# Point mutations in a minibinder against a deazaflavin-dependent oxidoreductase

The target is a nitroreductase family deazaflavin-dependent oxidoreductase from Micrococcales, possibly one domain of it: MLKVINPAVRAILQSRLHRALSGNLMLLHVTGRKSGRVYLIPVGRYQHNGQLIASAGGQWRRNLAGGGDLDVTLDGRRRHANGDLVDDPLEVTQIFSALLAQLGLKRAHRLALQLNVDRAPTLDELRGALGDRQILRLTLLETRSPVG

The starting design is a 93-residue minibinder: NKLVDAILNDKTEDFLRFAAGILLLAASPDKVTEEVVEKVKNSALEFAKSIGSEMLLKLTEKYFNSDFSLQEKIKMYAIMYAEFDSLHGSEYN

Modelled complex:
């Protein structure tokens, strides 16, 4: 779809110039369940209750159904993570409501989300705008150091 | 600056001008002028039209009509369009 834009975003996020975008975007390294190829997918990065999350839609979600390990390029560095999709539509809507509060309505466009109101939406209004969108929760997997 | 030259050249294709705007923000943000932003905006709008996305058209117009800085307008473009592609992409199997 955006074959020219995504290469530029991917190149920046993997370069020493990543700071131009890495505060807002990260790369998901998703292995296609059918193709076996690793796709580098630019997504928005957010925090909810201290956990790294992404808005999730489209076909790439199917590769992470039931949870799975993936790498993430975050702040210019490749990290190992586990991903878990939030299935409950009410929970998804509540998380997006919290994200809107974090961003402020002026910046809601960053979620690629069209709201029909100029105020904080009700949960029903937000659920309608989200459609079948989900949330991917990401847990960074680090080798734990022995506690000194 | 070759990225500025590419952006301001009327013969540059819209999606290339689009990408050049993002690269300019990363490489030389101080060169993001009002004229650069206007050219990039027009290419972003033409791209949204070409894929038939009324949502992307409306969001692009709303943000470019805002009082955000020139650099933030280009950054919005990168973030919003990347997010849109991730949500609607059908090719990641």
């Amino acid at each position: 779809m955006l074959k020219v834009i995504n290469p530029a975003v991917r190149a920046i996020l993997q370069s020493r110039l990543h700071r131009a975008l890495s505060g807002n975007l990260m790369l998901l390294h998703v292995t296609g369940r059918k193709s076996g190829r690793v796709y580098l997918i630019p997504v928005g990065r957010y925090q909810h209750n201290g956990q790294l999350i992404a808005s999730a839609g489209g076909q790439w979600r199917r590769n992470l159904a039931g949870g799975g390990d993936l790498d993430v390029t975050l702040d210019g560095r490749r990290r190992h993570a586990n991903g878990d999709l939030v299935d409950d539509p009410l929970e998804v809507t509540q998380i997006f409501s919290a994200l809107l509060a974090q961003l402020g309505l002026k910046r809601a466009h960053r979620l690629a989300l069209q709201l029909n109101v100029d105020r904080a939406p009700t949960l029903d209004e937000l659920r309608g705008a989200l459609g079948d969108r989900q949330i991917l929760r990401l847990t960074l997997l680090e080798t734990r150091s022995p506690v000194g | 600056n070759k990225l500025v030259d590419a952006i301001l050249n009327d013969k540059t294709e819209d999606f290339l001008r689009f990408a050049a705007g993002i690269l300019l923000l990363a490489a030389s943000p101080d060169k993001v002028t009002e004229e650069v932003v206007e050219k990039v905006k027009n290419s972003a709008l033409e791209f949204a039209k070409s894929i038939g996305s009324e949502m992307l058209l409306k969001l692009t117009e709303k943000y470019f009509n805002s009082d955000f800085s020139l650099q933030e307008k280009i950054k919005m473009y990168a973030i919003m369009y990347a997010e849109f592609d991730s949500l609607h992409g059908s090719e990641y199997n």

All structures and binding changes here are computed from modelled interfaces, not measured. Binder helix 2 lies against the target's hydrophobic V4, I5, A8, V9 and I12. Helix 4 and the following loop meet the target's K106 to Q114 stretch, which is rich in basic residues. Helix 5 runs from there across target N24 and L25, and the binder's tail reaches target K34, Y39 and W60. Each mutation is made in the binder, on the best design so far, called the incumbent.

(1) F68Y is predicted to be tolerated, and the starting design remains the incumbent. In the loop before helix 5, phenylalanine touches target K106 and R107, whereas tyrosine keeps only R107. The salt bridge from binder D67 to target K106 also disappears, without evident net cost.

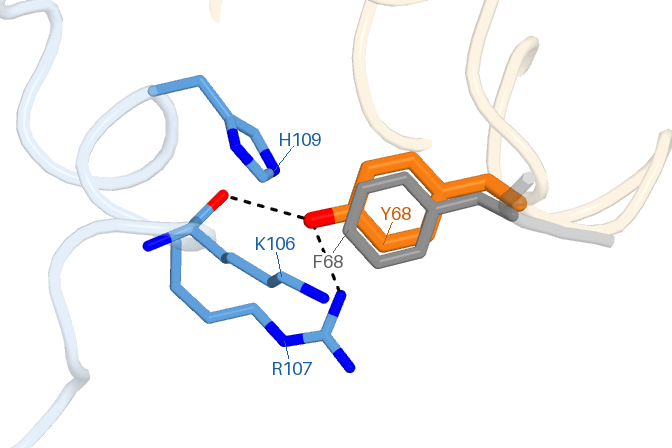
F68Y beside target K106, R107 and H109, with the old side chain gray, the new one orange and the target blue. These views use one predicted model apiece and draw its polar contacts as dashes; the discussion ignores those that don't recur across predictions.

(2) A78V, in helix 5, is computed to be neutral and is not kept. Alanine only grazes target L21 and L25. Valine rests against L21, but this added hydrophobic contact brings no clear benefit.

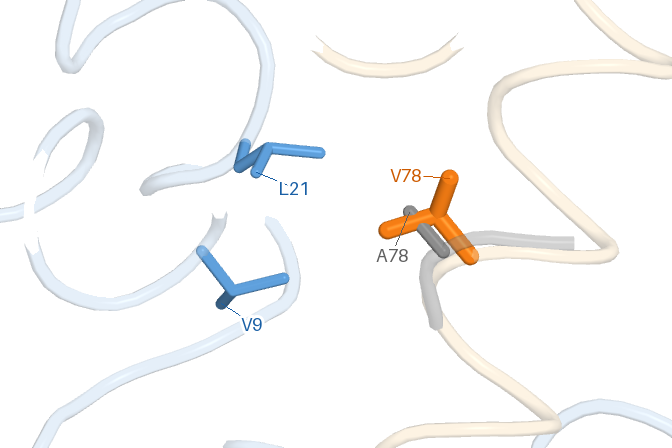
A78V with target V9 and L21.

(3) M76E is computed to be favorable and gives a new incumbent. This helix 5 methionine scarcely reaches target H109. Glutamate packs against that histidine, hydrogen-bonds to it, and forms salt bridges with target R107 and R110. The gain probably comes from placing a negative charge between the arginines, although packing also shifts elsewhere.

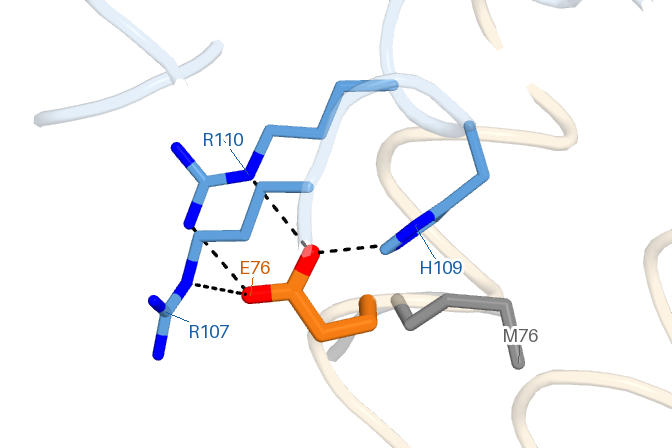
M76E with target R107, H109 and R110.

(4) In the tail, S90D is predicted to be neutral, so the M76E incumbent stands. Serine and aspartate both merely brush target Q59, and the new charge finds no partner.

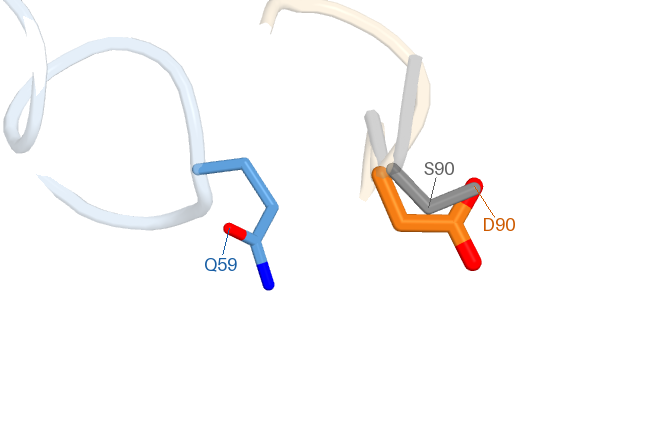
S90D next to target Q59.

(5) N93H, at the binder's C-terminus, is predicted to be tolerated and is set aside. The asparagine's backbone hydrogen-bonds to the backbone of target R33, K34 and S35. Histidine retains the K34 bond and leans on target R62, perhaps an even trade.

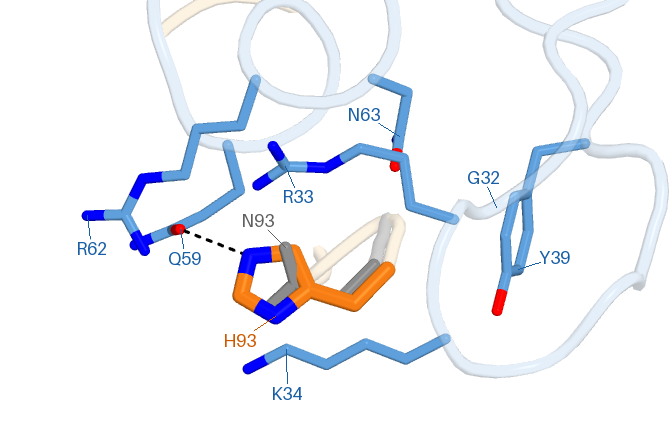
N93H among target residues including R33, K34 and R62.

(6) L23N is computed to make no appreciable difference and is not retained. Leucine in helix 2 sits against target A8 and I12, which the polar asparagine hardly reaches. That packing therefore appears dispensable.

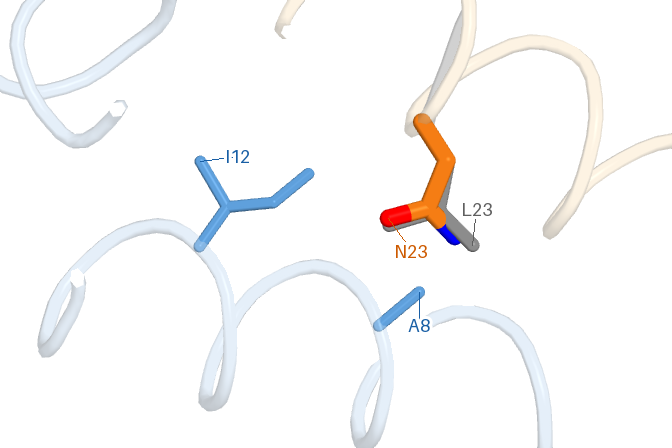
L23N with target A8 and I12.

(7) Also in helix 2, F15Y is predicted to be neutral, leaving the incumbent in place. Tyrosine preserves the phenylalanine's contact with target V4 and adds one with M1. Either ring seems adequate beside the target's N-terminus.

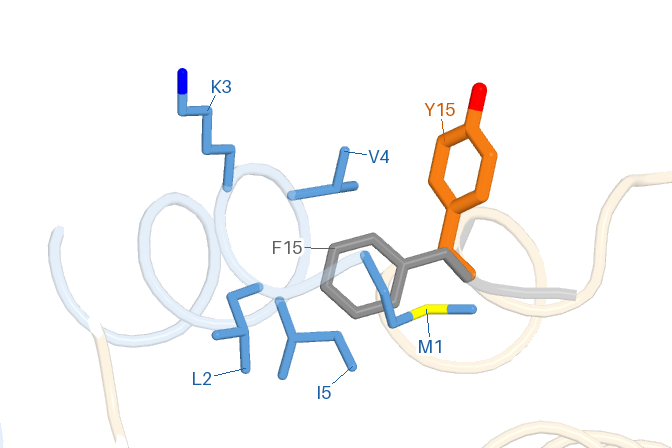
F15Y beside target M1 through I5.

(8) M80E is predicted to be tolerated without gain and is dropped. Both side chains lie against target H109 from helix 5. Unlike binder E76, a turn away, this glutamate forms no salt bridge, which suggests that an acid must be well positioned to profit from the basic patch.

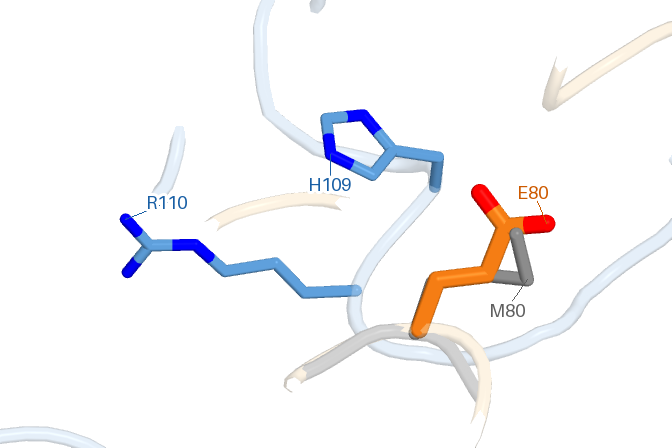
M80E with target H109 and R110.

(9) F68V is computed to be neutral, and the incumbent is unchanged. The loop phenylalanine now touches target K106, R107 and H109, while valine makes no lasting contact. Salt bridges from binder D67 to target K106 and from binder E83 to target R133 also vanish. The contacts do not explain why the mutant holds its rank.

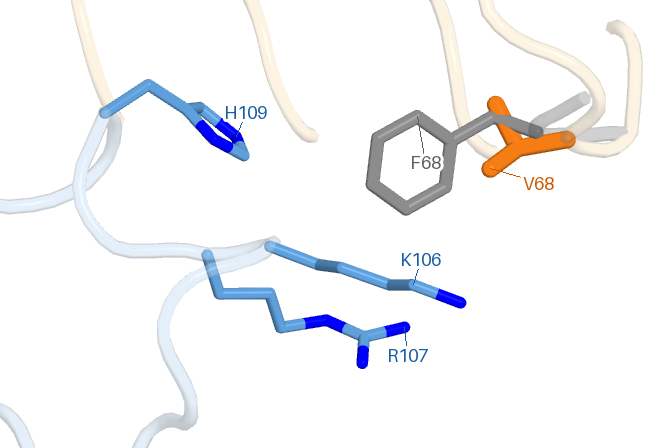
F68V with target K106, R107 and H109.

(10) L16F, in helix 2, is predicted to be tolerated but is not adopted. Leucine and phenylalanine both meet target V4, and binder F15 picks up target M1. The larger side chain seems to do the same job as the smaller one.

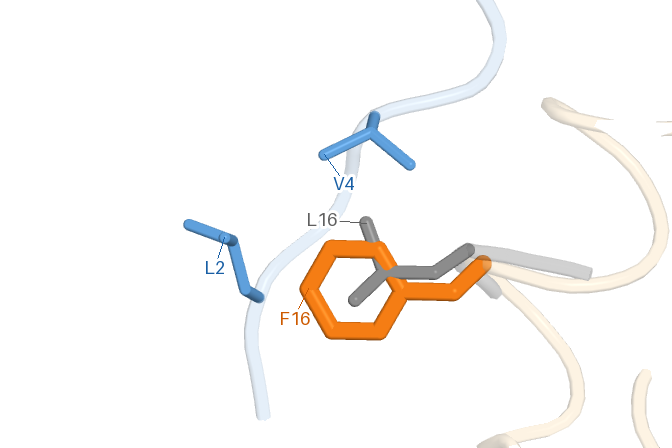
L16F near target L2 and V4.

(11) F18I is predicted to be advantageous and joins M76E in the incumbent. Either helix 2 residue contacts target I5. With isoleucine, binder F47 also reaches I5 and binder L59 meets target H109, while binder A26 leaves target L17. The smaller, branched side chain may let its neighbors settle more closely around the target's hydrophobic helix.

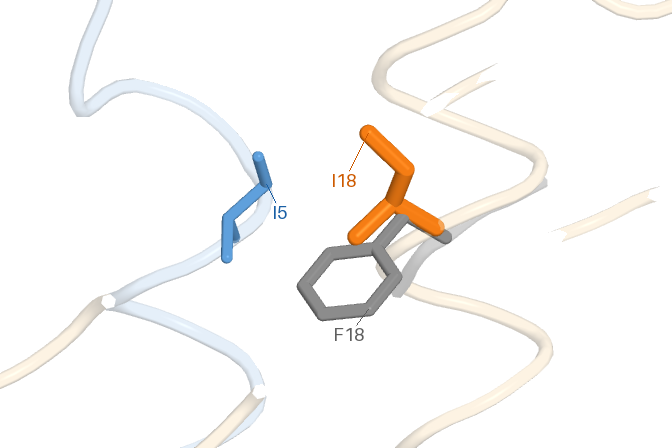
F18I beside target I5.

(12) The tail mutation Y92S is computed to be neutral and is not carried forward. Tyrosine lies against target Y39, I41 and W60. Serine gives up I41 but hydrogen-bonds to the W60 backbone, and its own backbone still bonds to target N63. The new polar contact may offset the lost ring.

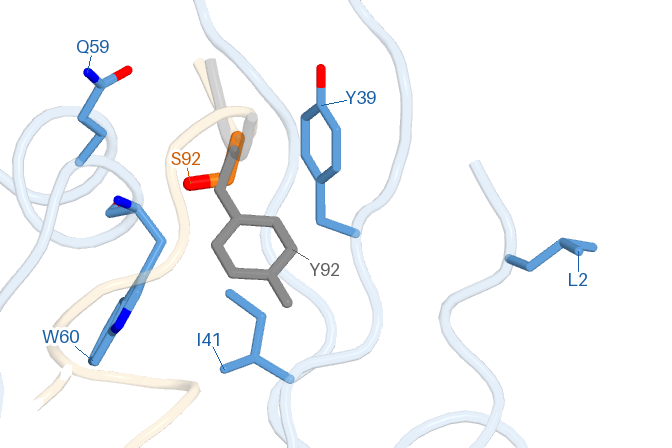
Y92S among target residues including Y39, I41 and W60.

(13) F68Y, now on the incumbent carrying M76E and F18I, is again predicted to be tolerated and is not kept. Tyrosine retains the packing against target K106 and H109, loses R107, and hydrogen-bonds to the K106 backbone. As with valine, altered contacts at this loop position seem to count for little.

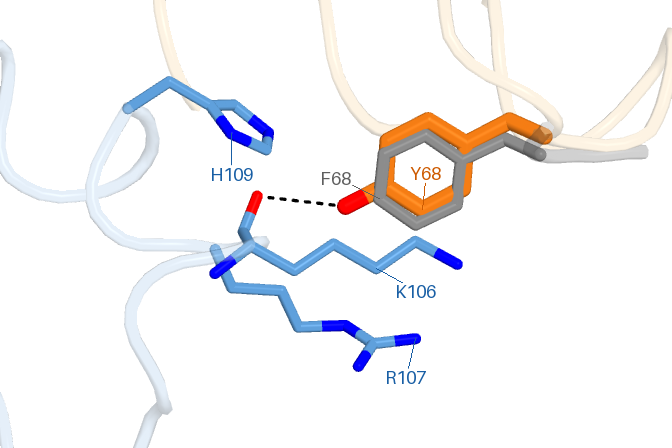
F68Y with target K106, R107 and H109.

(14) Y81H is computed to be neutral, so tyrosine stays. From helix 5 it touches target I5 and N6, whereas the smaller histidine reaches only I5. Its contact with N6 apparently contributes little.

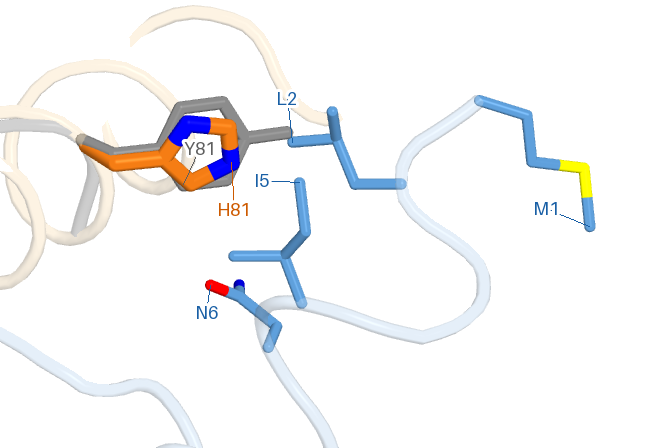
Y81H with target M1, L2, I5 and N6.

(15) In helix 4, Y63I is computed to be favorable, and the mutant becomes the incumbent. Isoleucine rests against target H109, as tyrosine does. Nearby, binder K62 gains a hydrogen bond to the backbone of target L105, and farther away binder A26 and I51 meet target L17 and M1, respectively. Removing the bulky ring plausibly lets the whole binder seat better.

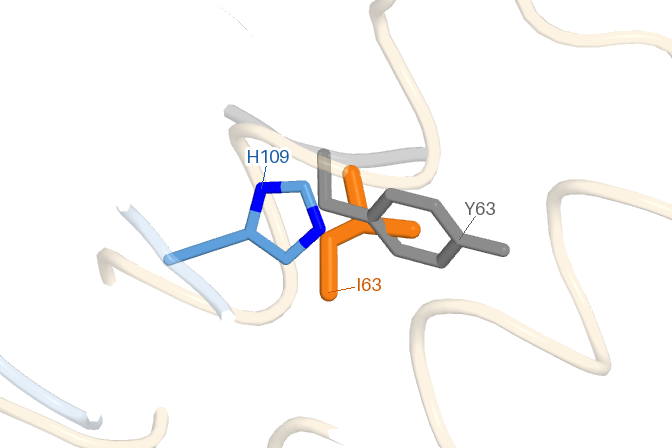
Y63I beside target H109.

(16) K58Y, also in helix 4, is predicted to be tolerated and does not displace the incumbent. Lysine skims target Q114, and tyrosine makes fuller contact with it. Binder F47 and I51 both lose target M1, however, which may cancel any benefit.

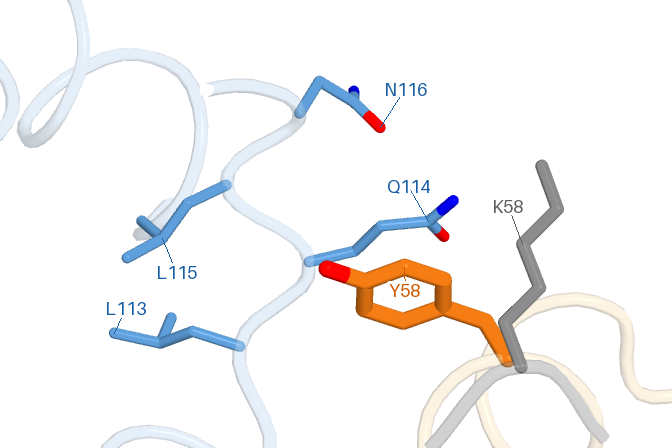
K58Y alongside target L113 through N116.

(17) A78G is computed to be neutral and is not retained. Alanine has marginal contact with target L21 and L25, and glycine with L25 alone. Binder K75 loses its hydrogen bond to target N24, and binder F47 parts from target M1. Together with A78V, this suggests that the choice among small residues matters little here.

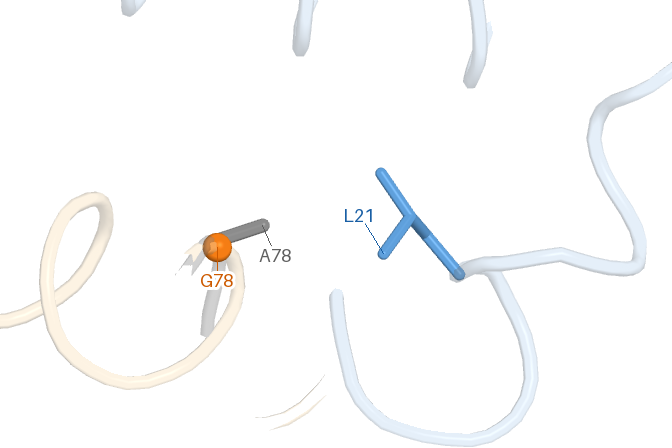
A78G next to target L21.

The best design combines F18I, Y63I and M76E, and its predicted binding is far better than that of the start: NKLVDAILNDKTEDFLRIAAGILLLAASPDKVTEEVVEKVKNSALEFAKSIGSEMLLKLTEKIFNSDFSLQEKIKEYAIMYAEFDSLHGSEYN

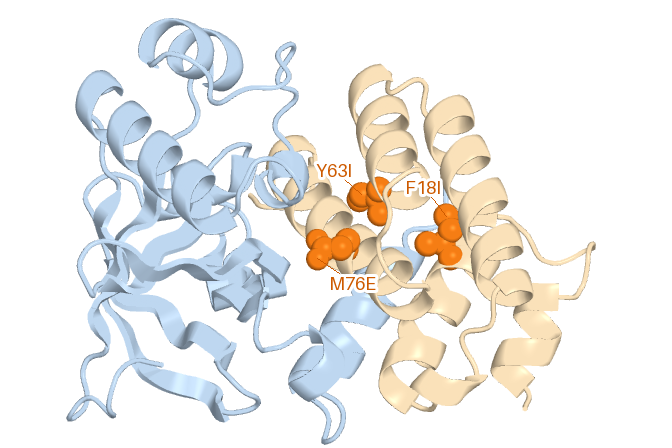
The final complex, with the target pale blue, the binder pale orange and the side chains at F18I, Y63I and M76E as orange spheres.

In this confidently modelled interface, the predictions favor a binder that answers both a hydrophobic helix and a basic patch. Binder F15, L16, I18, I22 and F47 cover the target's N-terminal stretch, with isoleucine preferred to phenylalanine at position 18, facing target I5. At the basic patch, they favor glutamate at binder position 76, pairing with target R107 and R110, and isoleucine over tyrosine at position 63, against target H109. Binder I79, A82 and E83 extend the interface along helix 5, and the tail adds backbone hydrogen bonds, although those three helix positions are untested.

No mutation is predicted to be clearly damaging, so the choices to avoid are chiefly those displaced: the bulky rings at binder positions 18 and 63 and the uncharged methionine at 76. The predictions give no reward for acids without a charged partner, as at 80 and 90, or for extra bulk at 15, 16, 58 and 78, and they are indifferent to the substitutions tried at 23, 68, 81, 92 and 93.